Side-chain replacements in a minibinder against a Moraxella YraN family protein

The starting design was a 70-residue minibinder that lay against its target, a YraN family protein from Moraxella, with three helices and a connecting loop. All structures and effects on binding described here were computed predictions, not measurements.

Target sequence: MNDLSQRQCTHKTTHHQADNKKSIGDFYEQRARAWAEHSGLELVACNFYAPRLGEIDIIAKQSNTDRFGRTIQTLIFIEVRSRKLGQFTNSIESITPAKQRKIIQTAQYFVAKNPQFEQYDCRFDVIAFDHQEGIENAQWVQAAFLTQW

Starting binder sequence: MTEEEKILEFLKEGFKKKGVTVNLIFDDYYEALDKEGKTEEEAKKIGELFHKVARQLFLKPPNEKGVILN

A model of the two together, with the target as the first chain:
């Protein structure tokens, strides 16, 4: 039996640790991490914080094979959102351009600080939970947004 | 146009769709290379350039002022 509790997210040592675990957001972040792992992603960091820029909920990586049989590695930055169901609440389509910019800036900071990922492809995903009274709609949108030029 | 310039424009167009990866965008580009008669070796080198341009596109500041737009 492998002890998966040995995998650690770095958030505890670089930001404020205990007070963030009890929110409803923490619950859905944990579910998103489990989903990412069951989908074959390897977690790299959780709740990565870049001073004066922002925070990324999940940073993960995966390997894929291209059409020539070569291994292509991808670094995936995942924003987790949760909302109670409502007439105008759509967690996946409501990420503002300002929030997207902060996520992108934070990701760029992460890559600058971690040159081992310099050759990786990069991708931004959104995992969204819309819930009410035990009913939950969960969506994972891969490659949800990108820096515009 | 250089190959890098063609790749850059193709990537920008492909990324307008959600849910696409660099590999999926390259698969479309590869079909054109194959129709042009590129060898597998030539297509592999262009594929390497494709990923290089994609990384540069993601990691480059959005403009000269360092502000990310959108």

The binder's first helix met target Leu146 and Trp149, and the following loop hydrogen-bonded to the backbone of target Gln142. The second helix lay against target Arg67 and Phe68, while the third ran from target Phe68 past Arg70 and Asp121 to Val111, Cys122 and Phe124. Each round altered the incumbent, the best design so far, at several binder positions, so no outcome could be assigned to one replacement.

Round 1 introduced K18R+K44R+L57V+L59M. Loop residue Lys18 had grazed target Gln142, while third-helix Lys44, Leu57 and Leu59 touched target Phe68, Trp149 and Val111, respectively. The prediction was better binding, and this variant became the incumbent. In a shifted pose, Arg44 and Val57 kept their partners, Arg18 met target Ala144, Met59 added target Gln108, and binder Leu11 and Phe15 reached target Trp149. Fuller burial of that indole ring may have helped.

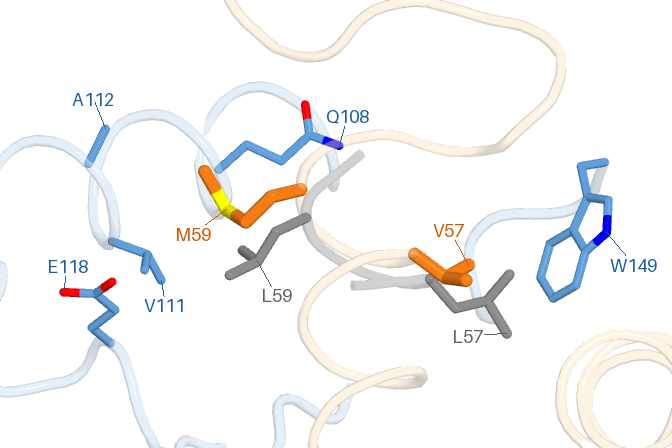
L59M and L57V near target Gln108, Val111 and Trp149, with old side chains gray, new ones orange and target residues blue. Each close-up shows one of several predicted models, with close polar atoms joined by dashes; the text goes by what most predictions agree on, which may be fewer bonds.

Round 2 tested F26Q+Y30D+M59L. Second-helix Phe26 and Tyr30 had rested on target Arg67 and Phe68, and Met59 on target Gln108 and Val111. Swapping these in left a much weaker predicted binder. Gln26 made only glancing contacts, Asp30 kept only target Arg67, and Leu59 only target Val111. Trading two rings for polar groups probably left target Phe68 poorly covered.

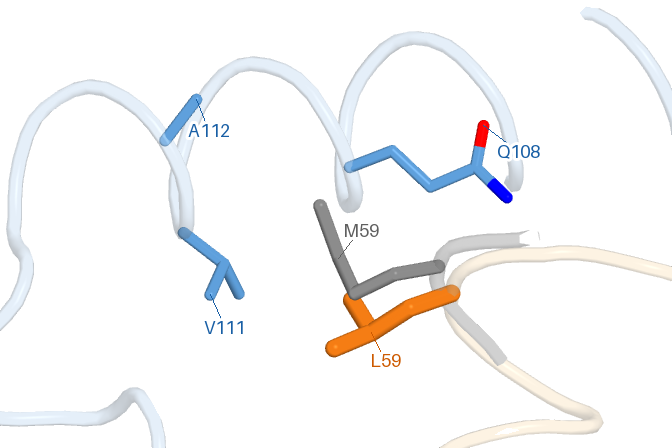
M59L beside target Gln108, Val111 and Ala112.

Round 3 combined F15L+G19N+R44E+F58Y. First-helix Phe15 had touched target Leu146 and Trp149, loop Gly19 had bonded to the backbone of target Gln142 and Ala143, Arg44 had met target Phe68, and third-helix Phe58 had lain against target Ala107, Gln108, Cys122 and Phe124. Relative to the incumbent, the modelled interaction was far weaker. No reliable placement emerged, although a hydroxyl at position 58 may have suited its largely nonpolar surroundings poorly.

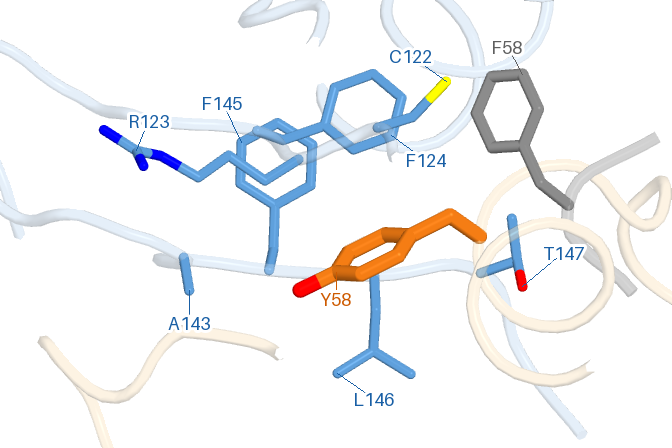
F58Y near target Cys122, Phe124 and Leu146.

Round 4 made K12W+R18F+R55I. First-helix Lys12 had lain on target Trp149 and Arg18 on target Ala144, while third-helix Arg55 had hydrogen-bonded to target Gln119. Predicted binding went down sharply, and the binder's position became uncertain. Isoleucine could not have supplied the side-chain hydrogen bonds of arginine, one possible cause.

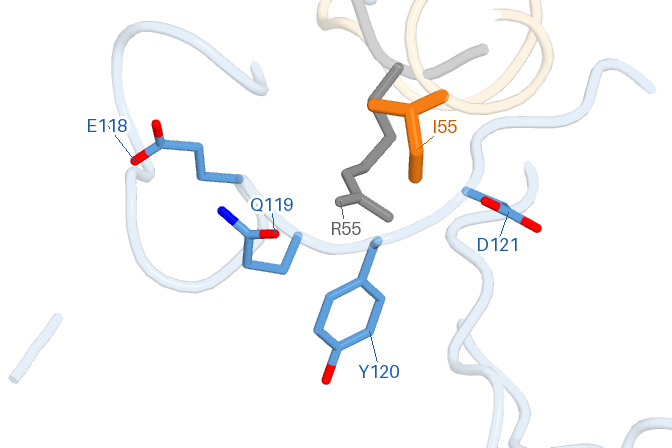
R55I near target Glu118, Gln119 and Tyr120, with the variant laid onto the earlier pose.

Round 5 applied L8F+Y30F+R44G+N70W. First-helix Leu8 had brushed target Trp149, Tyr30 and Arg44 had shared target Phe68, and terminal Asn70 had no regular partner. With these applied, binding was expected to weaken greatly. No dependable complex was available to explain why, but glycine would have removed a contact and may have loosened the third helix.

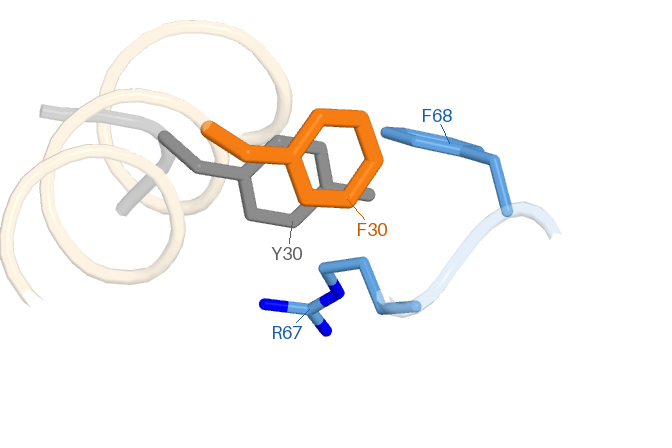
Y30F beside target Arg67 and Phe68.

Round 6 brought F15Y+R18L+E48R+R55K. Phe15 had touched target Leu146 and Trp149, Arg18 target Ala144, and Arg55 target Gln119 and Tyr120, while third-helix Glu48 had formed a salt bridge with target Arg70. In short, binding was predicted to be much worse. The pose was unresolved, though reversing the charge at position 48 plausibly turned attraction into repulsion.

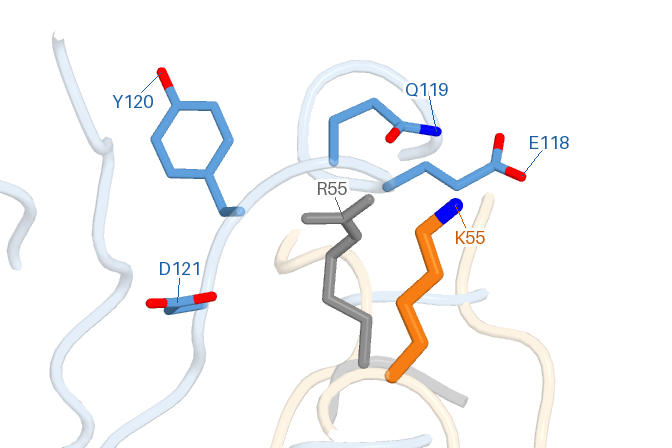
R55K near target Glu118, Gln119 and Asp121, with the variant laid onto the earlier pose.

Round 7 examined G19D+F26Y+A43I+P62L. Gly19 had paired with the target backbone, Phe26 and third-helix Ala43 had flanked target Phe68, and Pro62, in the C-terminal loop, had touched target Trp149. The exchange gave a far weaker binder in the model. Ile43 retained target Phe68 and Leu62 moved to target Ile104, but Tyr26 made little contact and Asp19 lost the backbone pairing. That close approach may have depended on glycine's small size and flexibility.

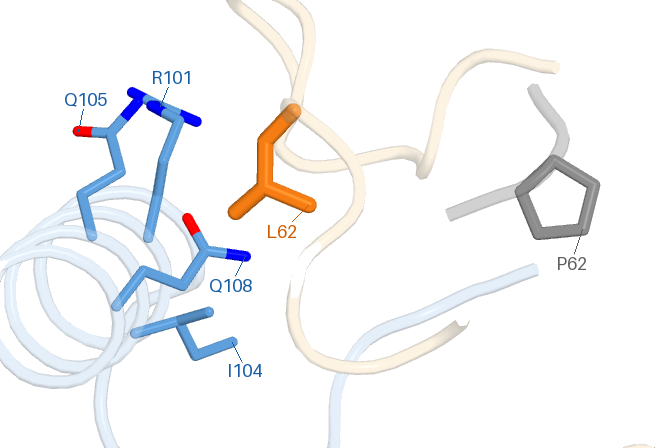
P62L near target Arg101, Ile104 and Gln108, with the old binder laid onto the new pose.

Round 8 introduced Y30I+R44K+H51R. Tyr30 and Arg44 had bordered target Phe68, and third-helix His51 had touched target Ile72 and hydrogen-bonded to target Asp121. Against the incumbent, the computed interaction was much weaker. Ile30 and Lys44 kept their partners and Arg51 formed a salt bridge with target Asp121, yet binder Gly19 lost its bond to target Gln142, and binder Phe26 and Asp27 left target Arg67. The longer arginine may have disturbed the surrounding fit.

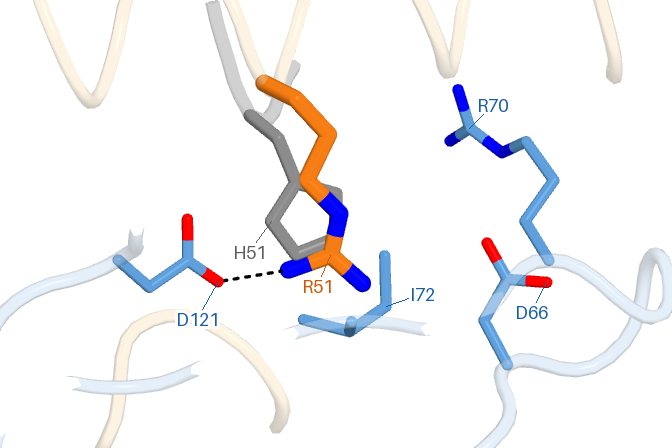
H51R among target Arg70, Ile72 and Asp121.

Round 9 tested Y30V+A43I+P62F+N63F. Tyr30 and Ala43 had touched target Phe68, Pro62 had met target Trp149, and neighbouring Asn63 had been free. Modelled binding fell steeply. The pose shifted, with Phe62 on target Gln108, Tyr109 and Ala112 and Phe63 unengaged. Val30 and Ile43 still reached target Phe68, but binder Gly19 again lost target Gln142, suggesting that the new packing came at the expense of existing contacts.

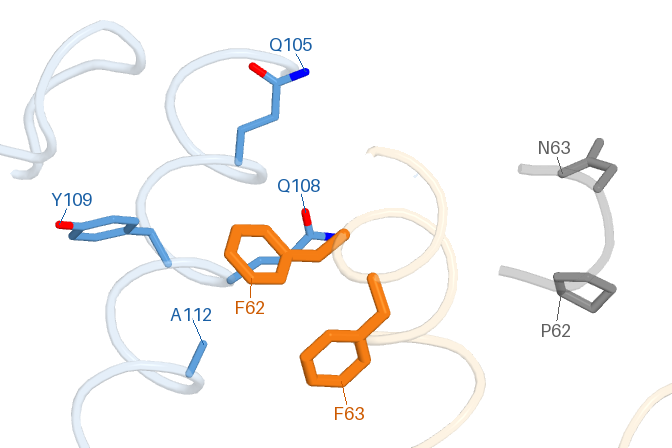
P62F and N63F near target Gln108, Tyr109 and Ala112, with the old binder laid onto the new pose.

Round 10 combined F26M+V57A+F58L+L69V. Phe26 had touched target Arg67 and Phe68, Val57 target Trp149, and Phe58 the patch around target Cys122 and Phe124, while Leu69 in the tail had no steady partner. With these changes, binding was expected to strengthen, and the variant became the incumbent. Met26 and Val69 made no lasting contact, Ala57 kept target Trp149, and Leu58 kept only target Cys122. In the shifted pose, binder Met59 lay against target Phe77, Ala107, Cys122 and Phe124, binder Pro61 and Pro62 met target Arg101, and binder Asp34 replaced Asp27 as the partner of target Arg67. Smaller side chains at 57 and 58 may have let methionine settle into the nonpolar patch.

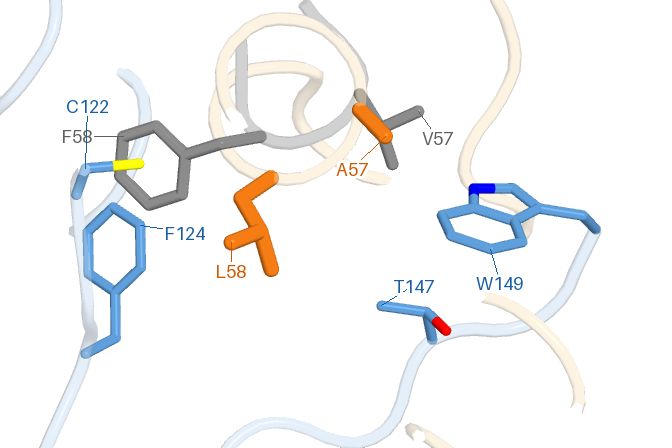
F58L and V57A near target Cys122, Phe124 and Trp149, with the old binder laid onto the new pose.

Round 11 made H51R+M59L+P61Y+N70Q. His51 had bonded to target Asp121, Met59 had occupied the nonpolar patch, Pro61 had rested on target Arg101, Ile104, Gln105 and Gln108, and Asn70 had been free. The forecast was much worse binding. Arg51 again paired with target Asp121 and Gln70 stayed free, but Leu59 lacked target Phe77 and Ala107, and Tyr61 only skimmed target Gln108. Leucine's shorter reach and the loss of a rigid proline were both plausible causes.

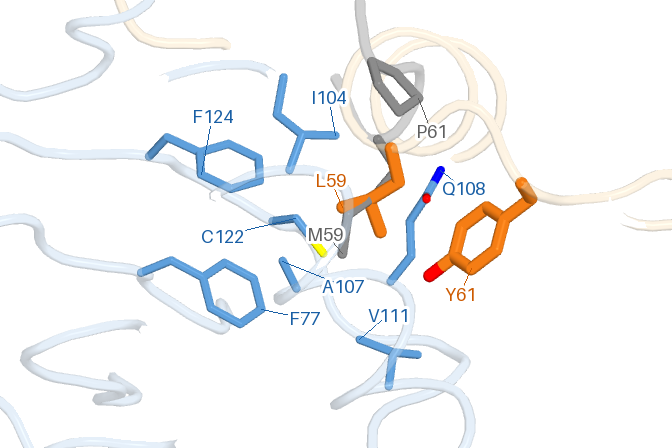
M59L and P61Y near target Phe77, Ile104, Ala107 and Phe124.

Round 12 applied K12R+K17Q+P62V+V67G. Lys12 had touched target Trp149 and Pro62 target Arg101, while loop residues Lys17 and Val67 had grazed target Leu146 and Gln148, respectively. These substitutions left a far weaker predicted binder. Only Arg12 kept a partner, and binder Arg18 and Gly19 lost backbone bonds to target Ala144 and Gln142. Removing proline and adding glycine may have made the tail too mobile.

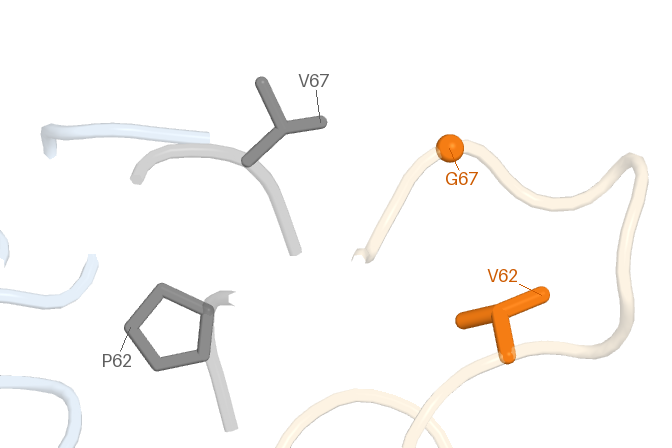
P62V and V67G, with the old binder laid onto the new pose and no target residue close enough to be drawn.

Round 13 brought L11Y+E48Q+A57S+G66E. First-helix Leu11 and Ala57 had touched target Trp149, Glu48 had paired with target Arg70, and Gly66 in the tail had brushed target Pro97 and Gln148. Compared with the incumbent, the predicted interaction was far weaker, and no trustworthy pose was found. Neutralizing position 48 and placing hydroxyls beside the target's tryptophan could each have contributed.

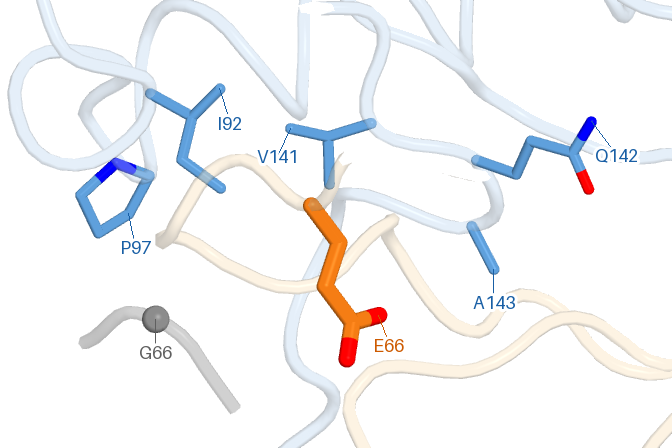
G66E near target Ile92, Pro97 and Gln142, with the variant laid onto the earlier pose.

Round 14 examined G19L+D34S+A57V+L58Y. Gly19 had paired with the target backbone, second-helix Asp34 with target Arg67, and Ala57 and Leu58 had touched target Trp149 and Cys122, respectively. Computed binding dropped heavily. Val57 kept its partner and Tyr58 added target Leu146, but Leu19 and Ser34 disengaged, and binder Arg18 left target Val141 and Ala144. As in round 7, a side chain at position 19 seemed to obstruct the backbone pairing.

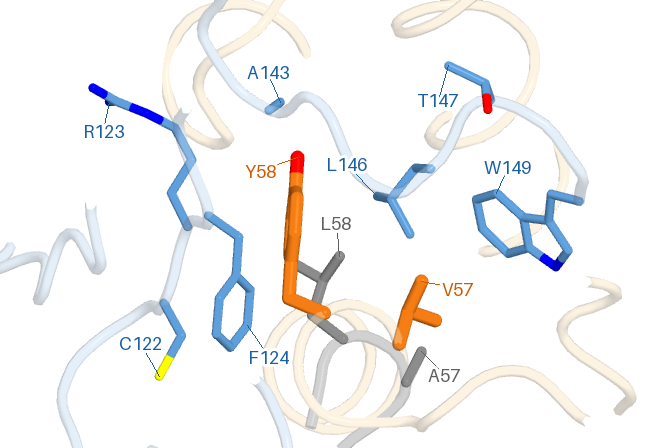
L58Y and A57V near target Cys122, Leu146 and Trp149.

Round 15 introduced K17L+R44K+K60E+V69E. Loop residues Lys17 and Lys60 had skimmed target Leu146 and Ile104, respectively, Val69 had been free, and Arg44 had touched target Phe68 close to the like charge of target Arg70. With this set, binding was expected to weaken greatly. Lys44 met both of those target residues, the other replacements made little or no contact, and binder Pro61 left target Arg101, Ile104 and Gln105. The added acidic groups may have repositioned the tail, though the contacts did not establish this.

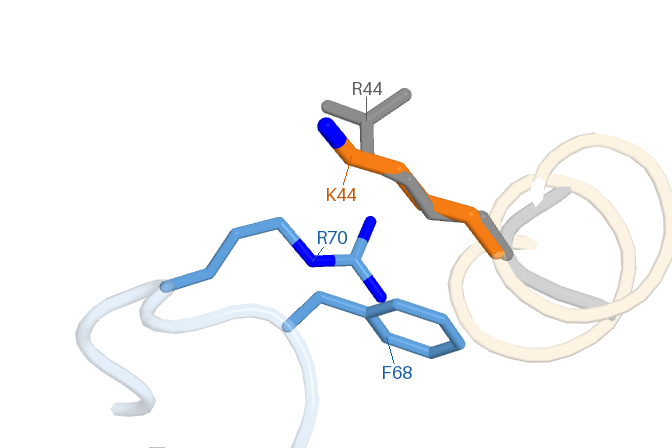
R44K beside target Phe68 and Arg70.

Round 16 tested F15N+R44M+G66M. Phe15 had lain on target Thr147 and Trp149, Arg44 had sat by target Phe68 and Arg70, and Gly66 had grazed target Pro97 and Gln148. The prediction was better binding, and the variant became the incumbent. Asn15 hydrogen-bonded to target Thr147 while keeping Trp149, which binder Leu58 now also touched. Met44 lay against target Phe68 and Arg70, and Met66 had no steady partner. The new hydrogen bond and relief of charge repulsion probably helped.

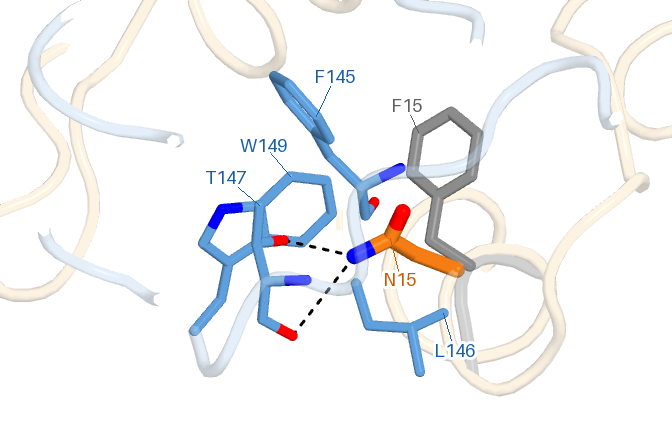
F15N near target Thr147 and Trp149.

The best design carried the replacements of rounds 1, 10 and 16. It had a confidently modelled interface and was predicted to bind far better than the starting design.

Final binder sequence: MTEEEKILEFLKEGNKKRGVTVNLIMDDYYEALDKEGKTEEEAMKIGELFHKVARQALMKPPNEKMVIVN

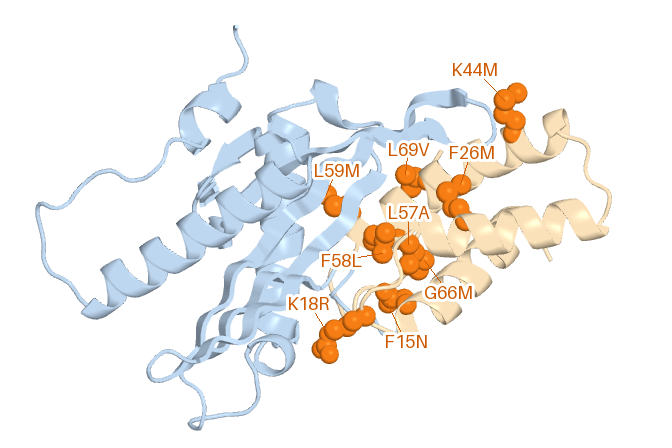
The final complex, with the target pale blue, the binder pale orange and side chains differing from the start as orange spheres.

With the caveat that no replacement was tested alone, the predictions favored a binder that surrounded target Trp149 with Leu11, Lys12, Asn15, a small nonpolar residue at 57 and leucine at 58. They favored flexible methionine at 59 for the patch around target Cys122 and Phe124, and prolines at 61 and 62 against target Arg101. Binder Arg18 and Gly19 secured the target backbone from Gln142 to Ala144. Target Phe68 was best covered by binder Tyr30, small Ala43 and uncharged Met44.

Among polar contacts, the predictions favored acids at binder positions 34 and 48 opposite target Arg67 and Arg70, histidine at 51 for target Asp121, and arginine at 55 near target Glu118 and Gln119. They argued against any side chain at 19, a positive charge facing target Arg70, isoleucine at 43, arginine at 51, tyrosine at 58, leucine at 59, and the loss of Tyr30 or either proline.